The target is the MmcQ protein. Its site is made mostly of loops and strands, and mixes charged side chains, many of them basic, with a patch of aromatic and hydrophobic ones. The binder is a 119-residue nanobody (VHH).

Target sequence: MDLKNRLIAFAQTFNDVQIDHPFAKFPEYQVLRHRKSGKWFGLLMTVEKQKLGLEGTEMIGILDVKAAPEMVSIINQSRGYLPAYHMNKNHWLTALLDGSVSEKQLQSLLRDSYERTR

Starting design: QLQLVESGGGLVQPGGSLRLSCEASGSISSIDLTAWYRQAPGKQRELVAWIASNGNTNYADSVKGRFTISRDNAKNTVYLQMNSLRPEDTAIYYCAARLYFEDPDEDHWGKGTPVTVSS

The two are predicted to dock like this:
């Protein structure tokens, strides 16, 4: 099971989670949302590196999560993180799924985002 | 700009039925989900049901089995079929849309349609 699927399985251990594929043109994009409210707390994508401002044309997995604005401003300076792709850059961050961010840290980001959007 | 117009509200006896409509115009391709909320006098606005663009639905426990949300894509309209109405369903019903990639706390709202269930 790859990292993306392990992160989805981890998020499904939270209460009231729904996994959606709302984008016909991007069938690999997956939304993690609170079932009752429909609010998003995670967005999993596969994107060409050049669309993220990275070198190369390979596809790379990314995770968008909501975070405190003060954390977003700090963590965007760290290896493995980018300003949010698509989502609001003041309230969301992008983490690379290439091994530069540990799985435990990615799980922590998911849980924090889940709690912030409750 | 996205606009939402509700209709179908009115006065109905307990046990009766109404069908609310929410017609969307403007930037409709950006809609992630459409929701019905209601607000009774003196109470906070509460979520009743939502339908996502992929057809997934959700209902508040208080309306499960009595209300059905549906979508007609040809008419850009979301319906709330309300059956077995009770006096406690009396409220102003609001249609709201949540757009893709926007902050999940920023919904687009209609003006509301009043529903009265007289005892």
């Amino acid at each position: 099971m790859d990292l993306k699927n392990r992160l989805i399985a981890f998020a499904q251990t939270f209460n009231d989670v729904q996994i959606d594929h709302p984008f016909a043109k991007f069938p690999e994009y997956q939304v993690l949302r609170h079932r009752k409210s429909g609010k998003w707390f995670g967005l999993l994508m596969t994107v060409e590196k050049q669309k993220l401002g990275l070198e190369g044309t390979e596809m790379i997995g990314i995770l968008d999560v909501k975070a405190a604005p003060e954390m977003v401003s700090i963590i965007n300076q760290s290896r493995g993180y980018l300003p949010a792709y698509h989502m609001n850059k003041n309230h969301w961050l992008t983490a690379l799924l290439d091994g530069s961010v540990s799985e435990k840290q990615l799980q922590s980001l998911l849980r924090d985002s889940y709690e912030r959007t409750r | 700009q996205l606009q939402l117009v509700e209709s179908g509200g009115g006065l109905v006896q307990p046990g009766g039925s109404l069908r609310l409509s929410c017609e969307a115009s403007g930037s409709i391709s950006s809609i992630d989900l459409t929701a019905w909320y209601r607000q009774a006098p003196g109470k906070q606005r509460e979520l009743v049901a939502w339908i996502a663009s992929n057809g997934n639905t959700n209902y508040a426990d208080s309306v499960k089995g009595r209300f059905t949300i549906s979508r007609d894509n040809a008419k850009n309209t979301v319906y709330l079929q309300m059956n077995s109405l009770r006096p406690e369903d009396t409220a102003i019903y609001y249609c709201a849309a949540r757009l893709y990639f926007e902050d999940p706390d920023e919904d687009h709202w209609g003006k509301g349609t009043p529903v009265t269930v007289s005892s």

All structures and binding effects here are inferred by computation, not observed in experiments. Residues are numbered sequentially along each chain, not by an antibody scheme. Each variant is made from the working design, the best so far, and compared with it.

## Variant 1: D32F

Binder D32, in CDR1, forms a salt bridge with target R33, and both hydrogen-bonds to and rests against target W40. With phenylalanine, predicted affinity decreases. No reliable pose emerges, but an uncharged ring can make neither polar interaction, which probably explains the loss.

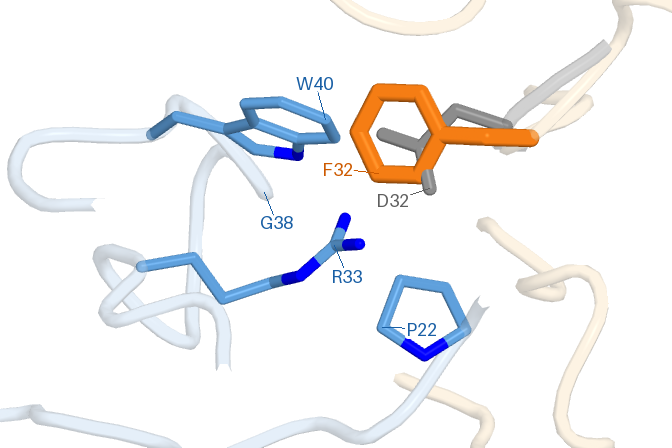
D32F overlaid on the earlier pose, with the old side chain gray, the new one orange, and target P22, R33, G38 and W40 blue. Dashes in these pictures mark polar contacts in a single prediction; the text counts only contacts that most of the models share.

## Variant 2: W50L

In CDR2, W50 lies against target R33 and G38 and hydrogen-bonds to the target backbone at R35 and K36. Leucine is predicted to be damaging. Its placement is uncertain, though it lacks the broad ring and indole NH that seem to suit this loop.

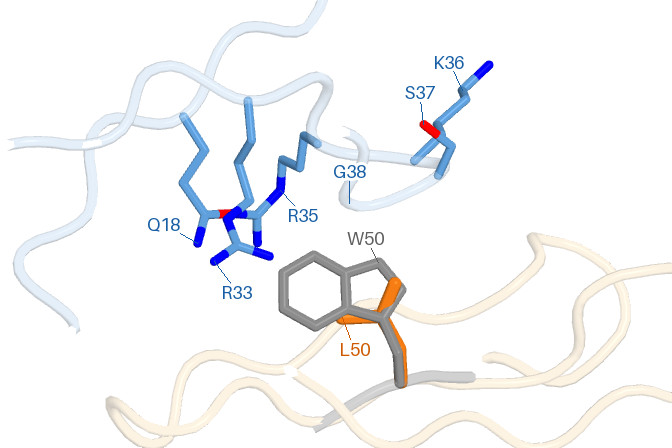
W50L overlaid on the earlier pose, near target R33, R35, K36 and G38.

## Variant 3: S53Y

S53, also in CDR2, only grazes target P22. Tyrosine lowers predicted affinity and leaves the pose unsettled. So faint a contact does not explain the result.

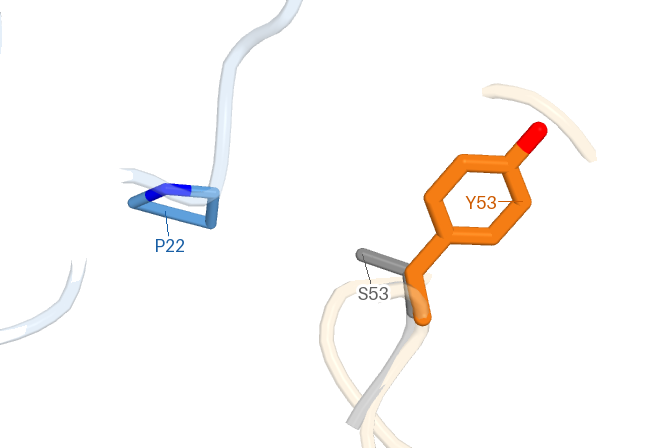
S53Y beside target P22.

## Variant 4: N58Y

CDR2 residue N58 rests against target R35. Predicted affinity decreases with tyrosine. There is no dependable pose to inspect, but the ring may be too bulky beside the target loop.

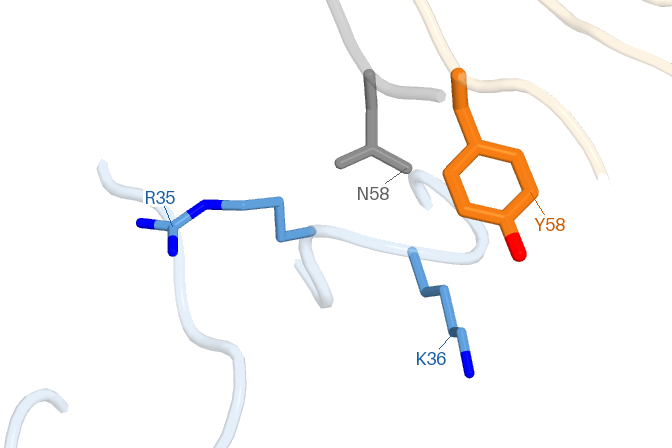
N58Y with target R35 and K36.

## Variant 5: L33W, R98D, E102Y

L33 in CDR1 contacts target G38. In CDR3, R98 hydrogen-bonds to the backbone of target S37, and E102 brushes target M87. Together the mutations are predicted to be damaging, so the starting design stays. The pose is uncertain, and either added bulk or the charge reversal could be responsible.

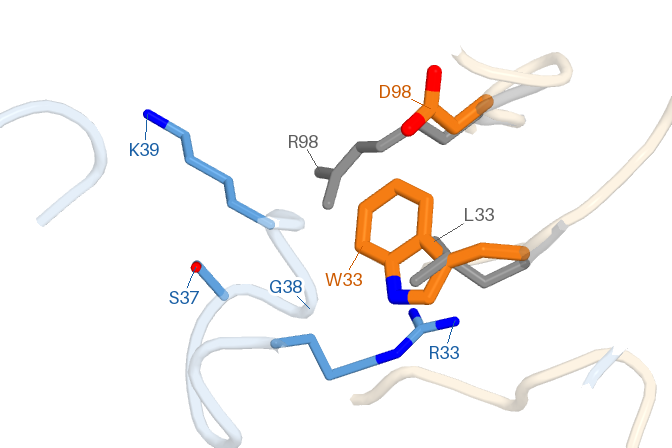
L33W and R98D overlaid on the earlier pose, near target R33, S37, G38 and K39.

## Variant 6: N54S

N54, in CDR2, scarcely reaches target D20 and H21. With serine, predicted affinity increases, and N54S enters the working design. The new hydroxyl hydrogen-bonds to target D20, suggesting that the shorter side chain positions a donor better for this acidic residue.

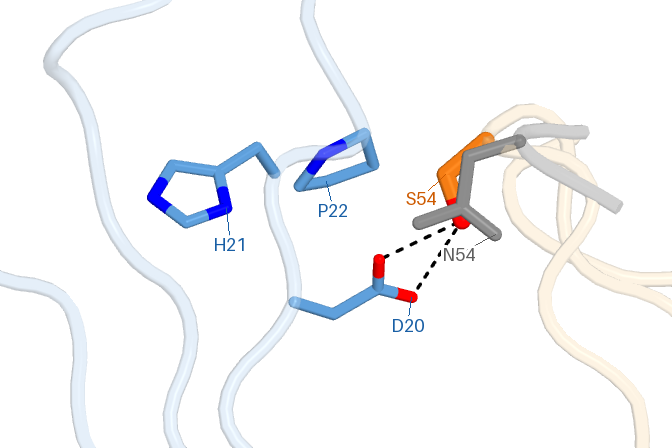
N54S with target D20, H21 and P22.

## Variant 7: S54L

Leucine replaces the serine that now bonds to target D20. Predicted affinity decreases sharply. Although no trustworthy pose results, a larger, nonpolar side chain cannot keep that bond and is probably a poor neighbour for a carboxylate.

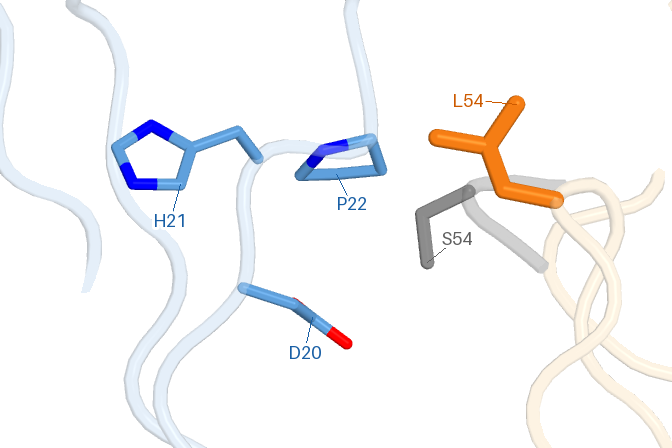
S54L near target D20, H21 and P22.

## Variant 8: L33Y, W50L, N58Y

In the working design, binder L33 skims target R33 and G38, and binder N58 contacts target R35. Binder W50 lies against all three target residues and keeps its bonds to the target backbone. The combination is predicted to be severely damaging, with no clear pose. W50L and N58Y are each unfavorable alone and likely contribute, while the effect of L33Y cannot be separated.

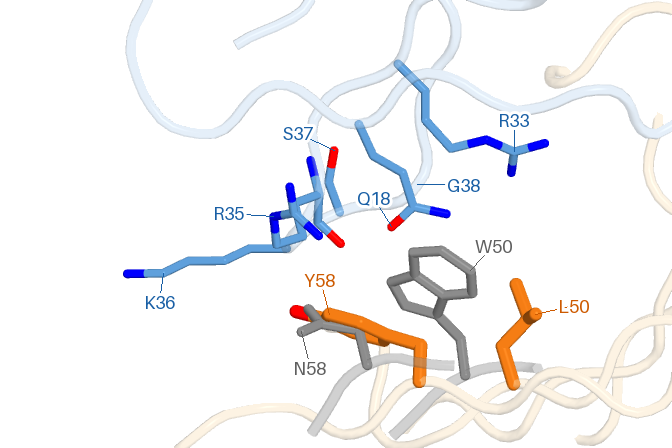
W50L and N58Y with target Q18, R33 and R35 through G38.

## Variant 9: D32M, F101Y, P104Q

Binder D32 engages target R33 and W40. In CDR3, F101 nestles among target F23, W40, L43, H86 and M87, while P104 leans on target K39. A large decrease in predicted affinity follows, and the pose is unresolved. Plausible causes include the lost salt bridge, a hydroxyl pushed into a largely hydrophobic patch, and a loop loosened by losing proline.

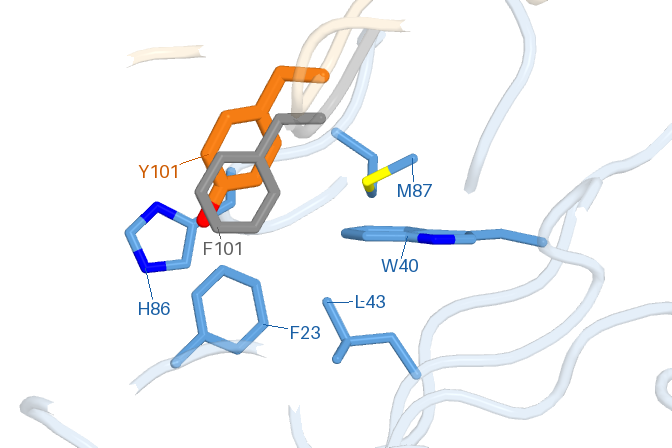
F101Y overlaid on the earlier pose, among target F23, W40, L43, H86 and M87.

## Variant 10: W50L

With S54 present, leucine again replaces the tryptophan that spans target R33, R35, K36 and G38. This is predicted to be highly damaging, and no reliable pose is found. The bond from binder S54 apparently cannot compensate for losing the indole.

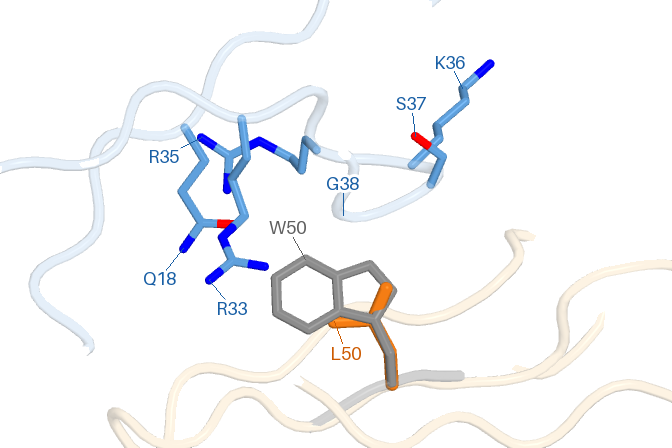
W50L overlaid on the earlier pose, beside target R33 and R35 through G38.

## Variant 11: S54G, N58Y, R98M

Binder S54 bonds to target D20, N58 touches target R35, and R98 now bonds to the target backbone at both S37 and G38. Predicted affinity decreases steeply. The pose is uncertain, but glycine and methionine cannot supply those side-chain hydrogen bonds, which may add to the cost of N58Y.

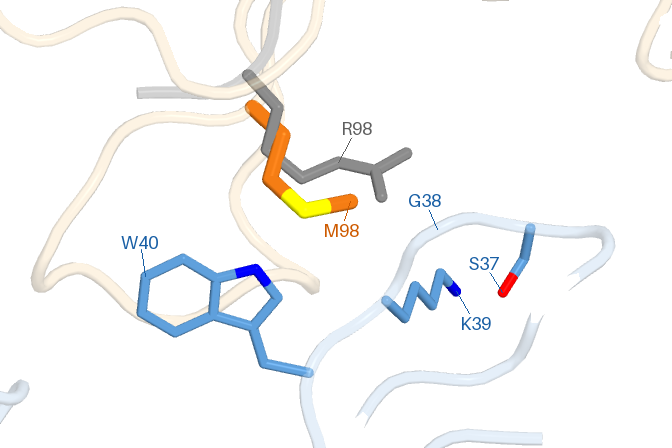
R98M with target S37, G38, K39 and W40.

## Variant 12: R98Y

Here only the arginine that reaches target S37 and G38 changes. Tyrosine is predicted to be strongly damaging and yields no convincing pose. A rigid ring may fit poorly against this loop, though its shape cannot be disentangled from the loss of arginine's bonds and charge.

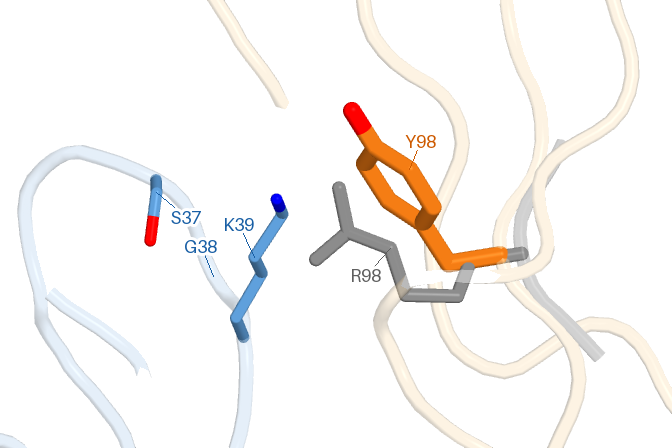
R98Y beside target S37, G38 and K39.

## Variant 13: Y100L

Y100, in CDR3, sits against target P22, F23 and W40 and hydrogen-bonds to the backbone of that proline. Predicted affinity increases greatly, and Y100L joins N54S in the working design. Leucine touches the same residues without the hydrogen bond. The contacts alone do not explain the gain, although an aliphatic chain may fit more comfortably than a ring.

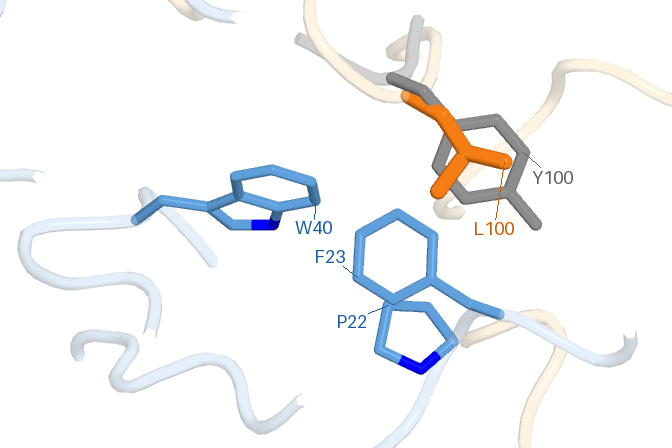
Y100L with target P22, F23 and W40.

## Variant 14: N56H

N56, in CDR2, hydrogen-bonds to target D20. Histidine is predicted to be damaging. It bonds to target Q18 instead and rests against target Q18 and D20. Elsewhere, binder W50 loses its packing against target R35, while binder R98 regains a backbone bond to target G38 that the working design lacks. The larger side chain may nudge CDR2 out of place.

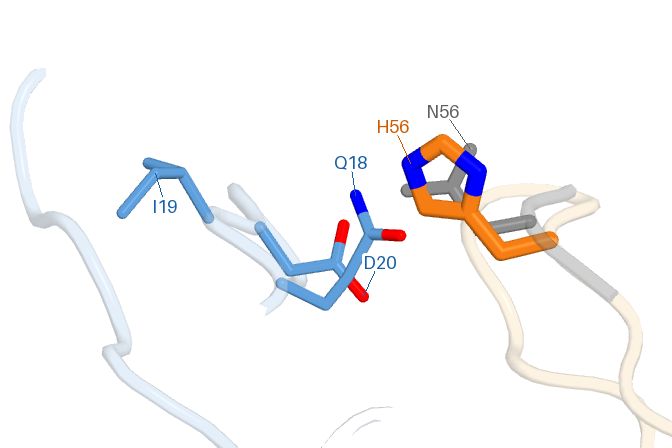
N56H with target Q18, I19 and D20.

## Variant 15: N58Q

This mutation lengthens the amide side chain beside target R35 by one carbon. Predicted affinity decreases. Glutamine contacts target R35 and K36, and again binder R98 gains the bond to target G38 while binder W50 stops packing against target R35. Extra reach at this position may come at the tryptophan's expense.

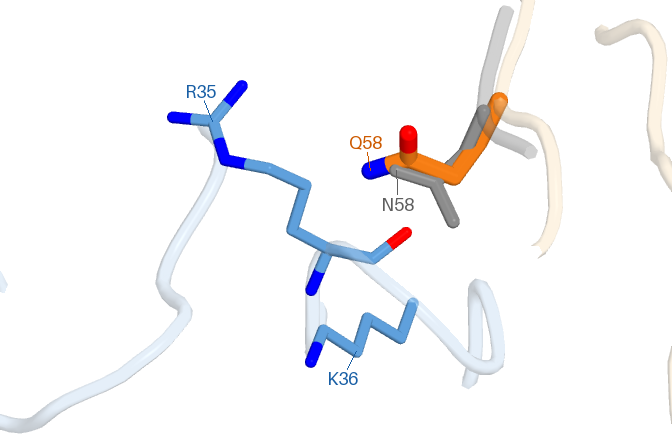
N58Q beside target R35 and K36.

## Variant 16: N56S, R98N, L100K

Binder N56 bonds to target D20, R98 bonds to the backbone of target S37, and L100 lies against target P22, F23 and W40. The combination is predicted to be advantageous, and all three mutations are kept.

S56 now hydrogen-bonds to target Q18, and N98 only brushes target K39. K100 rests on target F23 and bonds to the backbone of target P22. Elsewhere, binder L33 gains contact with target K39 and binder W50 with target S37, while binder N58 bonds to the backbone of target R35. Smaller residues at 56 and 98 may let the nanobody settle closer, but no single mutation can be credited.

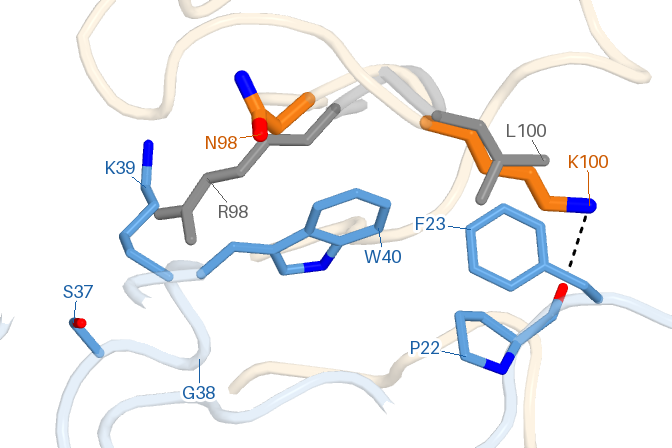
L100K and R98N with target P22, F23 and S37 through W40.

## What the predictions favor

The best design overall carries N54S, N56S, R98N and Y100K relative to the start. Its predicted affinity is far higher, and its interface is modelled with confidence.

Final design: QLQLVESGGGLVQPGGSLRLSCEASGSISSIDLTAWYRQAPGKQRELVAWIASSGSTNYADSVKGRFTISRDNAKNTVYLQMNSLRPEDTAIYYCAANLKFEDPDEDHWGKGTPVTVSS

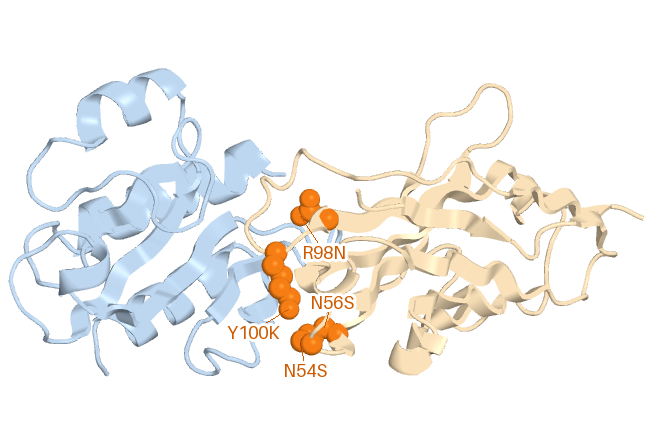
The final complex, with the target pale blue, the binder pale orange, and side chains that differ from the start as orange spheres.

The predictions favor an aspartate at binder position 32, facing target R33 and W40, and a tryptophan at 50, along the target loop from R35 to G38. Binder F101 covers the hydrophobic patch and P104 meets target K39 and W92, though neither is varied alone. Acidic CDR3 residues, also untested, complement the basic surface: D103 and D105 pair with target K66, and D107 with target K39.

Around this core, small polar side chains are favored: serine at 54 for target D20, asparagine at 58 for target R35 and, in combination, serine at 56 and asparagine at 98. Position 100 prefers leucine to tyrosine and accepts lysine in that same combination. The predictions argue against aromatic replacements at binder positions 32, 53, 56, 58 and 98, leucine at 50 or 54, and even a modest lengthening at 58.